The target is the head decoration protein from Pseudomonadota.

Target sequence: MYAQIKTEGTYTPDALFAGETDDVVAKKIVVLGGGGVLARGAVLGKITASGKLVLSVSAANDGSEVPYAILADDDVDASGADVEAMAYFNGPFNAAALTFGDGHTAASTFDALRDKGIFLV

Starting binder: SELKRRRKALLRSARRLLKRIRKSPRAVRRARKLIKKIKEAKDDDIRSYEVLVRDFAREVLRKQ

The predicted pose of the binder on its target:
Amino acid sequence: MYAQIKTEGTYTPDALFAGETDDVVAKKIVVLGGGGVLARGAVLGKITASGKLVLSVSAANDGSEVPYAILADDDVDASGADVEAMAYFNGPFNAAALTFGDGHTAASTFDALRDKGIFLV
Amino acid sequence: SELKRRRKALLRSARRLLKRIRKSPRAVRRARKLIKKIKEAKDDDIRSYEVLVRDFAREVLRKQ
Repeated sequence: MYAQIKTEGTYTPDALFAGETDDVVAKKIVVLGGGGVLARGAVLGKITASGKLVLSVSAANDGSEVPYAILADDDVDASGADVEAMAYFNGPFNAAALTFGDGHTAASTFDALRDKGIFLV
Repeated sequence: SELKRRRKALLRSARRLLKRIRKSPRAVRRARKLIKKIKEAKDDDIRSYEVLVRDFAREVLRKQ
């Protein structure tokens, strides 16, 4: 039962990264409310008009259909209001640990993510 | 302020990690760079470094 046990020097194993994290950039972003709960490793797209992020779904037509960043926080609950969260903007990720929205796969998103410096391994 | 306290706690965490990885010169060098960045960061960026320290620790302790 280790949902959120964190102390300095004690970390839950996770396989999100496929390499060293020295040059990874994490920044605050806003997840648009109404989309539900997002897990760490969700592949996010950016809505062009607002700059807010949502799970990237291939059928979208507001800019968020293009993968943009990877969610860094555990269990971001955007079912109601907008939520401030942390996201990664680059780095080497284990594709098997990511959550893709409908219509997206590691293969279909590889080039768009690579163009942003996010490398699926 | 809260961010000042969080920065101080984060530096303590990173320094404790540095002691645990002393036998890896490359990991030590990486940790020292991260500590310098935390010291120089704006208050608004401390949340970013909390994430990055967590990620670094998971990476370097996973191999032990």

All structures and binding outcomes here are computed, not measured.

## Step 1: Positions 51 and 58

The binder gets isoleucine in place of Val51, which rests on target Met86 and Tyr88, and tyrosine in place of Arg58, which lies near the target's like-charged Arg40. Is predicted binding tighter, looser or the same?

Result: About the same, so neither substitution is kept. Ile51 adds target Ala26 to its contacts, and Tyr58 lies against target Thr12, Pro13 and Asp14, without evident benefit.

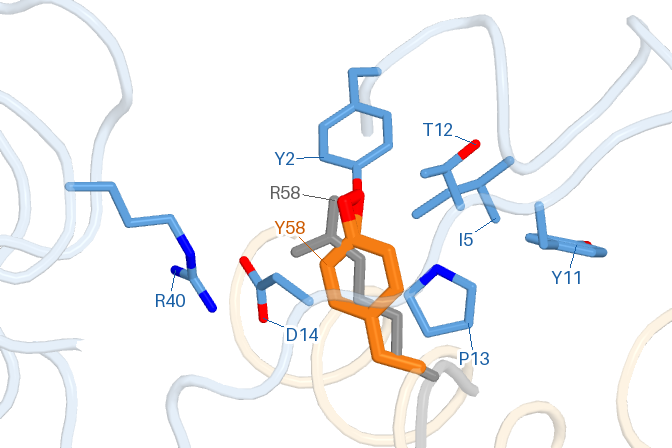
Tyrosine replacing binder Arg58 near target Pro13, Asp14 and Arg40, with the old side chain gray, the new one orange and target residues blue. The close-ups each come from a single predicted structure, whose polar contacts are dashed; only those that persist from model to model count as bonds in the text.

## Step 2: Position 57

Threonine goes in place of binder Ala57, which has no lasting target contact. Does this disrupt the modelled association?

Result: No, it is essentially unaffected, and alanine stays. Thr57 also makes no stable contact, which may explain the tolerance.

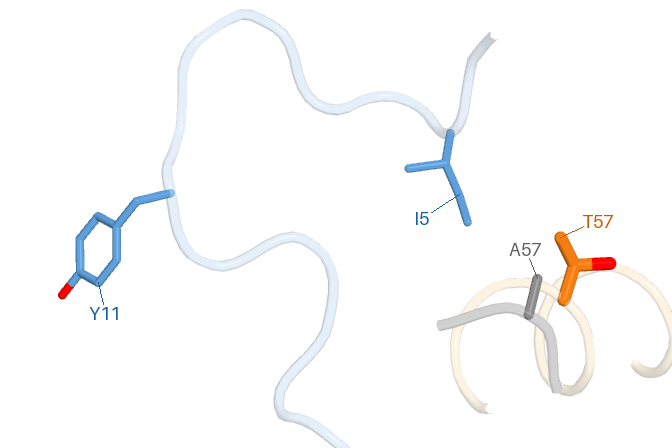
Threonine replacing binder Ala57, with target Ile5 and Tyr11.

## Step 3: Positions 30 and 58

The binder takes alanine in place of Arg30, which forms salt bridges with target Glu20 and Asp22, and tryptophan in place of Arg58, near target Arg40. Would you expect this to help it engage the target?

Result: No, predicted engagement is far poorer, and both are dropped. No reliable bound arrangement emerges. Alanine cannot pair with the acidic loop, a plausible cause, but the bulky tryptophan may also contribute.

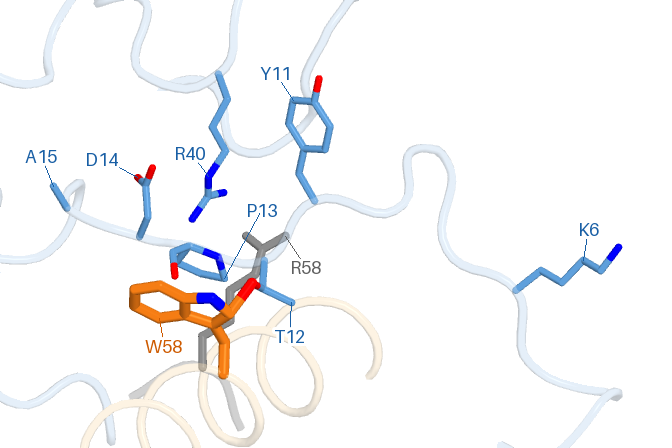
Tryptophan replacing binder Arg58, with target Tyr11, Pro13, Asp14 and Arg40.

## Step 4: Position 55

Binder Asp55 touches target Phe17 and Tyr88, hydrogen-bonds to that tyrosine and forms a salt bridge with target Arg40. Does methionine in place of Asp55 improve predicted binding?

Result: No, it binds worse, and aspartate stays. Met55 contacts target Phe17, Thr21, Val24 and Tyr88, but the binder shifts and its Arg30 loses target Glu20. Nonpolar contact apparently cannot replace the carboxylate's two polar bonds.

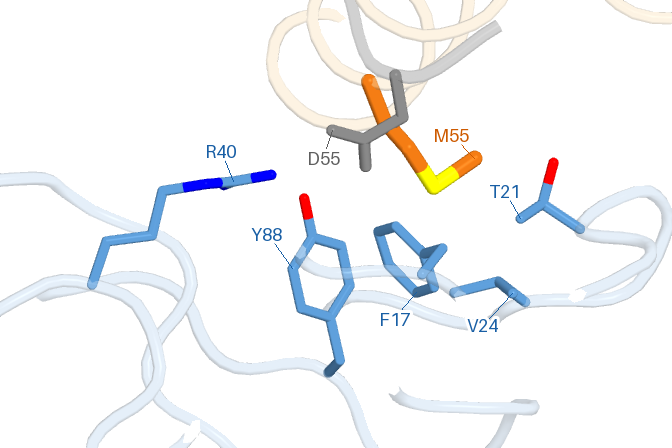
Methionine replacing binder Asp55, with target Phe17, Arg40 and Tyr88.

## Step 5: Positions 13 and 54

The binder gets phenylalanine in place of Ser13, which has no regular target contact, and glutamine in place of Arg54, which hydrogen-bonds to the backbone of target Ala72 near target Arg40. What is your verdict on computed binding: tighter, looser or the same?

Result: Tighter, and this becomes the working design. The binder shifts, with Phe13 against target Ile5 and Gln54 against target Tyr11. Its Val51 and Arg62 gain target Ala26 and Pro13, respectively. The new packing may help, but neither substitution can be credited alone.

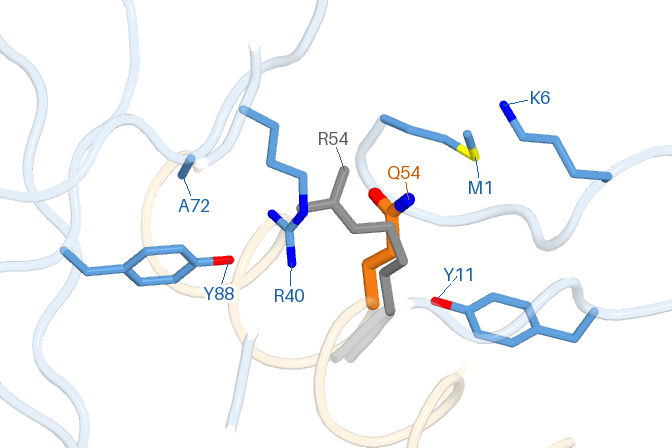
Glutamine replacing binder Arg54, with target Tyr11, Arg40 and Ala72.

## Step 6: Position 51

Binder Val51 now nestles against target Ala26, Met86 and Tyr88. Does asparagine in place of Val51 disrupt the predicted association?

Result: Yes, severely, so valine stays. The model finds no convincing placement for the binder. A polar amide probably suits this hydrophobic patch poorly, whereas isoleucine was tolerated in step 1.

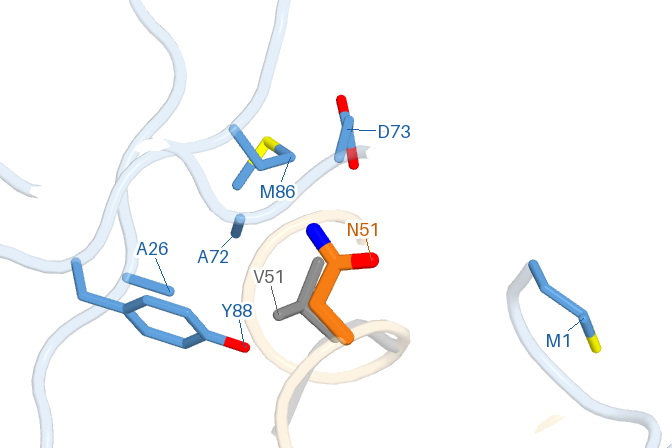
Asparagine replacing binder Val51, overlaid on the earlier design's pose, with target Ala26, Met86 and Tyr88.

## Step 7: Position 53

Binder Val53 makes no persistent contact with the target. Would you expect phenylalanine in place of Val53 to help engagement?

Result: Yes, it is predicted to help, and it joins the working design. Phe53 has no persistent contact either. Binder Lys37 gains a hydrogen bond to the backbone of target Asp22, while the contacts that Val51 and Arg62 gained in step 5 disappear. The benefit may be indirect, perhaps through packing within the binder.

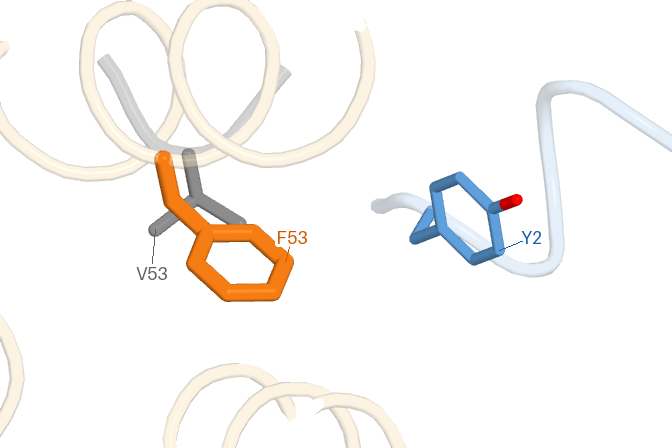
Phenylalanine replacing binder Val53, with target Tyr2.

## Step 8: Position 54

In the working design, Gln54 leans on target Ile5. Does lysine in place of Gln54 make the modelled binding better?

Result: No, it stays about the same, and glutamine remains. Lys54 has no consistent target contact, suggesting that the touch on Ile5 matters little.

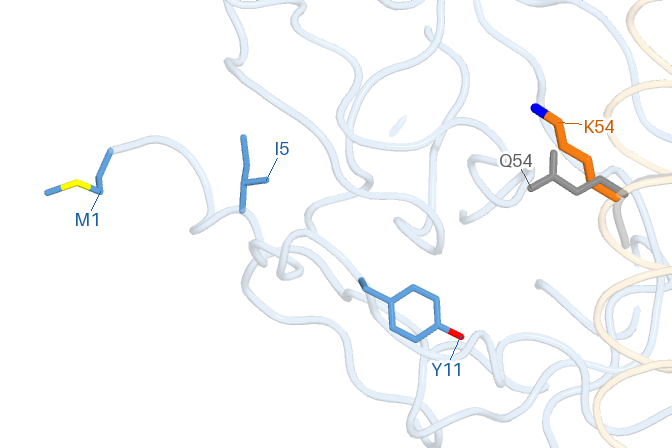
Lysine replacing binder Gln54, with target Met1, Ile5 and Tyr11.

## Step 9: Position 10

Tryptophan goes in place of Leu10, a residue in the binder's first helix with no stable target contact. Will predicted binding be tighter, looser or the same?

Result: Much looser, so leucine stays. Trp10 reaches target Ile5, but binder Lys37 loses its bond to target Asp22, and binder Arg47 its salt bridge with target Glu84. The large ring may disturb how the helices sit.

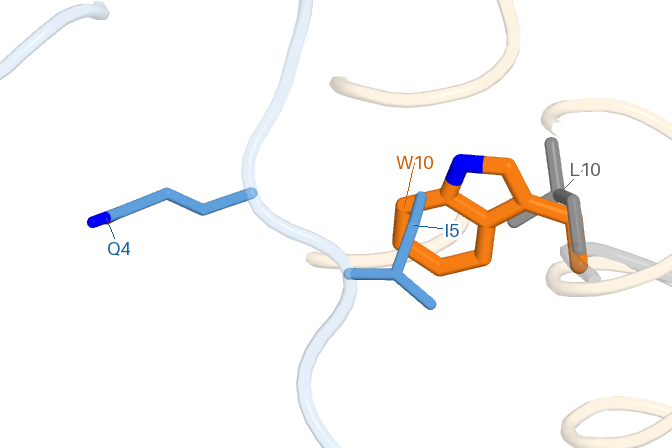
Tryptophan replacing binder Leu10, with the old binder overlaid on the new pose, beside target Gln4 and Ile5.

## Step 10: Positions 47 and 61

Binder Arg47 forms salt bridges with target Asp73 and Glu84 and lies against target Met86, while binder Leu61 has no regular contact. Do asparagine in place of Arg47 and methionine in place of Leu61 disrupt the computed association?

Result: Yes, greatly, and neither is kept. Asn47 retains only Met86, and Met61 touches target Tyr11. The lost salt bridges are the likelier cause, though this pair cannot show that.

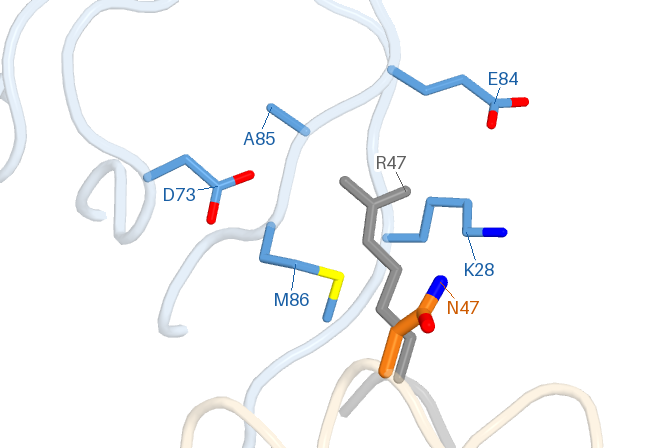
Asparagine replacing binder Arg47, with target Asp73, Glu84 and Met86.

## Step 11: Positions 37 and 53

The binder takes histidine in place of Lys37, which bonds to the backbone of target Asp22, and tyrosine in place of Phe53, which has no lasting contact. Should this help it engage the target?

Result: No, predicted engagement suffers badly, and both are discarded. His37 loses the hydrogen bond, while Tyr53 meets target Ile5. Either histidine's shorter reach or tyrosine's added hydroxyl could be responsible.

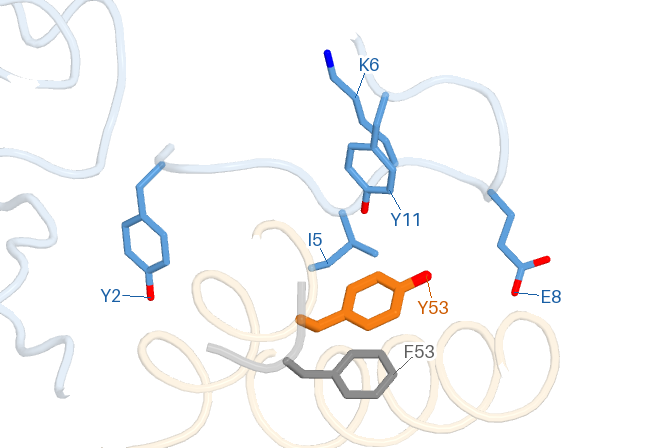
Tyrosine replacing binder Phe53, with target Tyr2, Ile5 and Tyr11.

## Step 12: Position 47

Binder Arg47 still bridges target Asp73 and Glu84 alongside target Met86. Does lysine in place of Arg47 raise predicted binding?

Result: No, it binds far worse, so arginine stays. Lys47 only grazes Met86 and forms neither salt bridge. Positive charge alone seems insufficient: arginine's reach and broad guanidinium group probably matter, which also fits step 10.

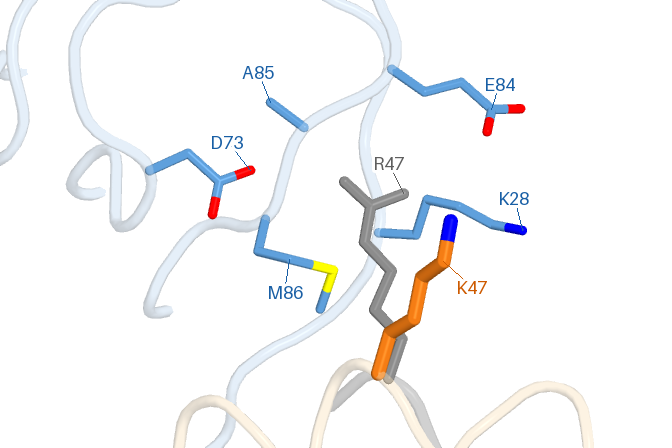
Lysine replacing binder Arg47, with target Asp73, Glu84 and Met86.

## Step 13: Position 56

Binder Phe56 only brushes target Thr21. With histidine in place of Phe56, is modelled binding tighter, looser or the same?

Result: Far looser, and phenylalanine stays. No dependable complex is predicted. So faint a contact hardly explains this; the hydrophobic ring may instead support the binder's own core.

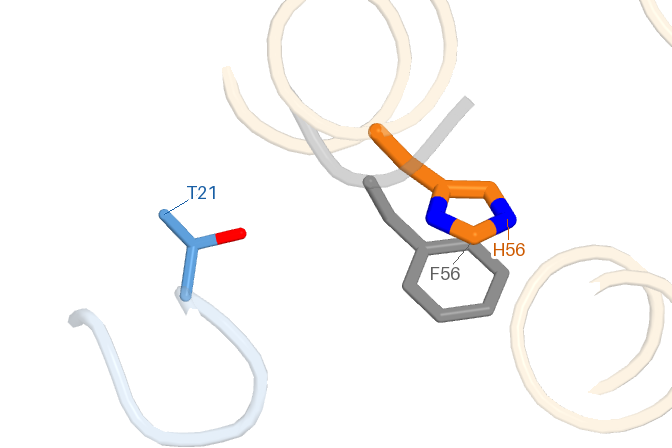
Histidine replacing binder Phe56, with target Thr21.

## Step 14: Positions 13 and 58

By now binder Phe13 has no stable target contact, and binder Arg58 forms a salt bridge with target Asp14. Do serine in place of Phe13 and glutamate in place of Arg58 disrupt the predicted association?

Result: No, they promote it, and both enter the working design. Ser13 makes no lasting contact, and Glu58 rests on target Pro13 near the like-charged Asp14. Binder Asp45 gains a salt bridge with target Lys27. That may help, but the local contacts do not explain the gain, and the two substitutions cannot be separated.

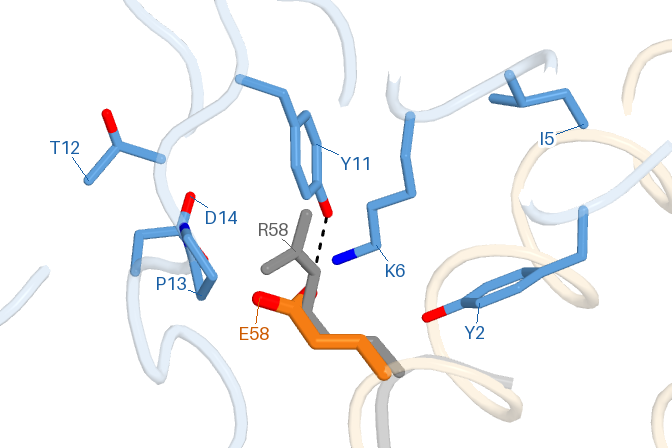
Glutamate replacing binder Arg58, with target Tyr11, Pro13 and Asp14.

## Step 15: Position 54

Binder Gln54 now lacks a regular target partner. Would you expect arginine in place of Gln54 to help engagement?

Result: No, predicted engagement seems unaffected, and glutamine stays. Arg54 sits near target Arg40 at no apparent cost, which weakens charge repulsion as an explanation for step 5.

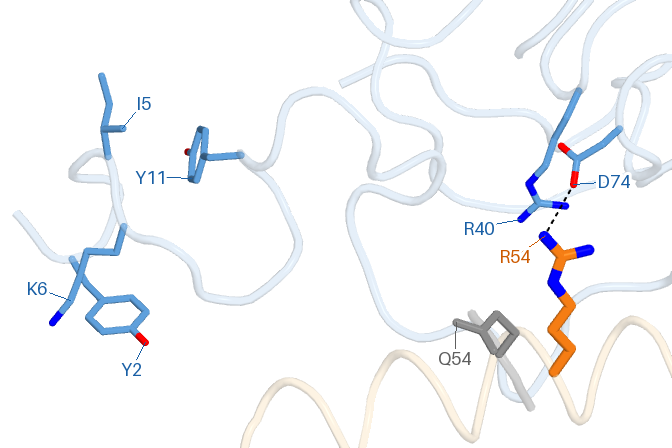
Arginine replacing binder Gln54, with target Tyr11, Arg40 and Asp74.

## Step 16: Positions 13 and 37

The binder gets proline in place of Ser13, which has no stable contact, and arginine in place of Lys37, which bonds to the backbone of target Asp22. Does computed binding improve?

Result: No, it is much worse, and neither is kept. Arg37 preserves the bond and Pro13 makes no lasting contact, while binder Ser48 loses its packing against target Ala26. Proline tends to break helices and may distort the first one, though arginine could share the blame.

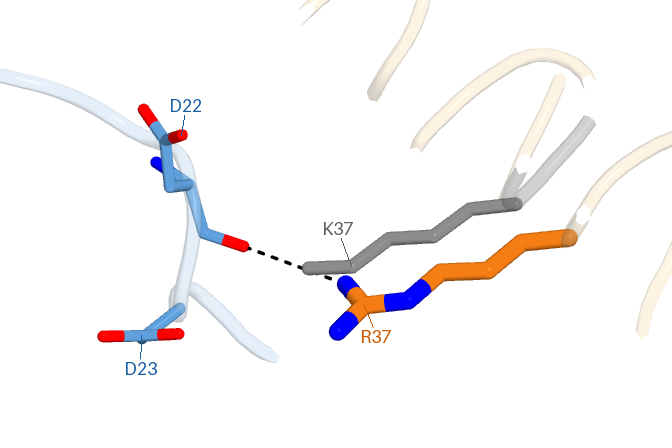
Arginine replacing binder Lys37, with target Asp22 and Asp23.

## Step 17: Positions 16 and 54

The binder takes lysine in place of Arg16 and arginine in place of Gln54, both at sites without consistent target contact. Is predicted binding tighter, looser or the same?

Result: About the same, so the working design stands. Lys16 finds no partner. Arg54 hydrogen-bonds to the backbone of target Ala72 near target Arg40, again suggesting a tolerant position.

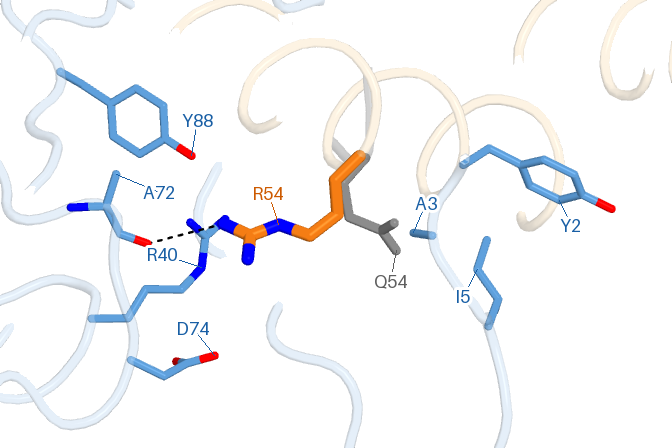
Arginine replacing binder Gln54, with target Arg40, Ala72 and Tyr88.

## What the target wants

The best design comes from step 14 and carries Phe53, Gln54 and Glu58. It is predicted to bind far better than the starting binder, with a confidently modelled interface.

Final binder: SELKRRRKALLRSARRLLKRIRKSPRAVRRARKLIKKIKEAKDDDIRSYEVLFQDFAEEVLRKQ

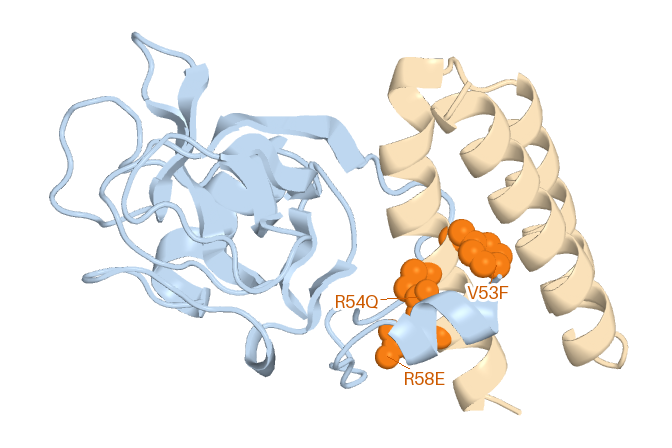
The final complex, with the target pale blue, the binder pale orange and side chains that differ from the start as orange spheres.

The predictions favor a third helix that lays nonpolar Val51 against target Met86 and Tyr88, and Leu52 against target Val24 and Ala26. Polar partners surround this patch: binder Arg47 pairs with target Asp73, Asp55 with target Arg40 and Tyr88, Ser48 with the backbone of target Ala26, and Asp45 with target Lys27. Arginine at 47 and aspartate at 55 have direct support from single substitutions.

On the second helix, the modelled interface favors long, basic side chains. Binder Arg26 and Arg30 meet the acidic loop holding target Glu20 and Asp22, and Lys37 reaches its backbone, though none was tested alone. Phenylalanine is favored at binder positions 53 and 56 despite little target contact. Position 54 accepts glutamine, lysine or arginine, and glutamate at 58 has support only together with Ser13.

The predictions argue against a polar amide at binder position 51, lysine at 47, methionine at 55, histidine at 56, tryptophan at 10 and probably proline within a helix. They also caution against trading the charged anchors for extra packing.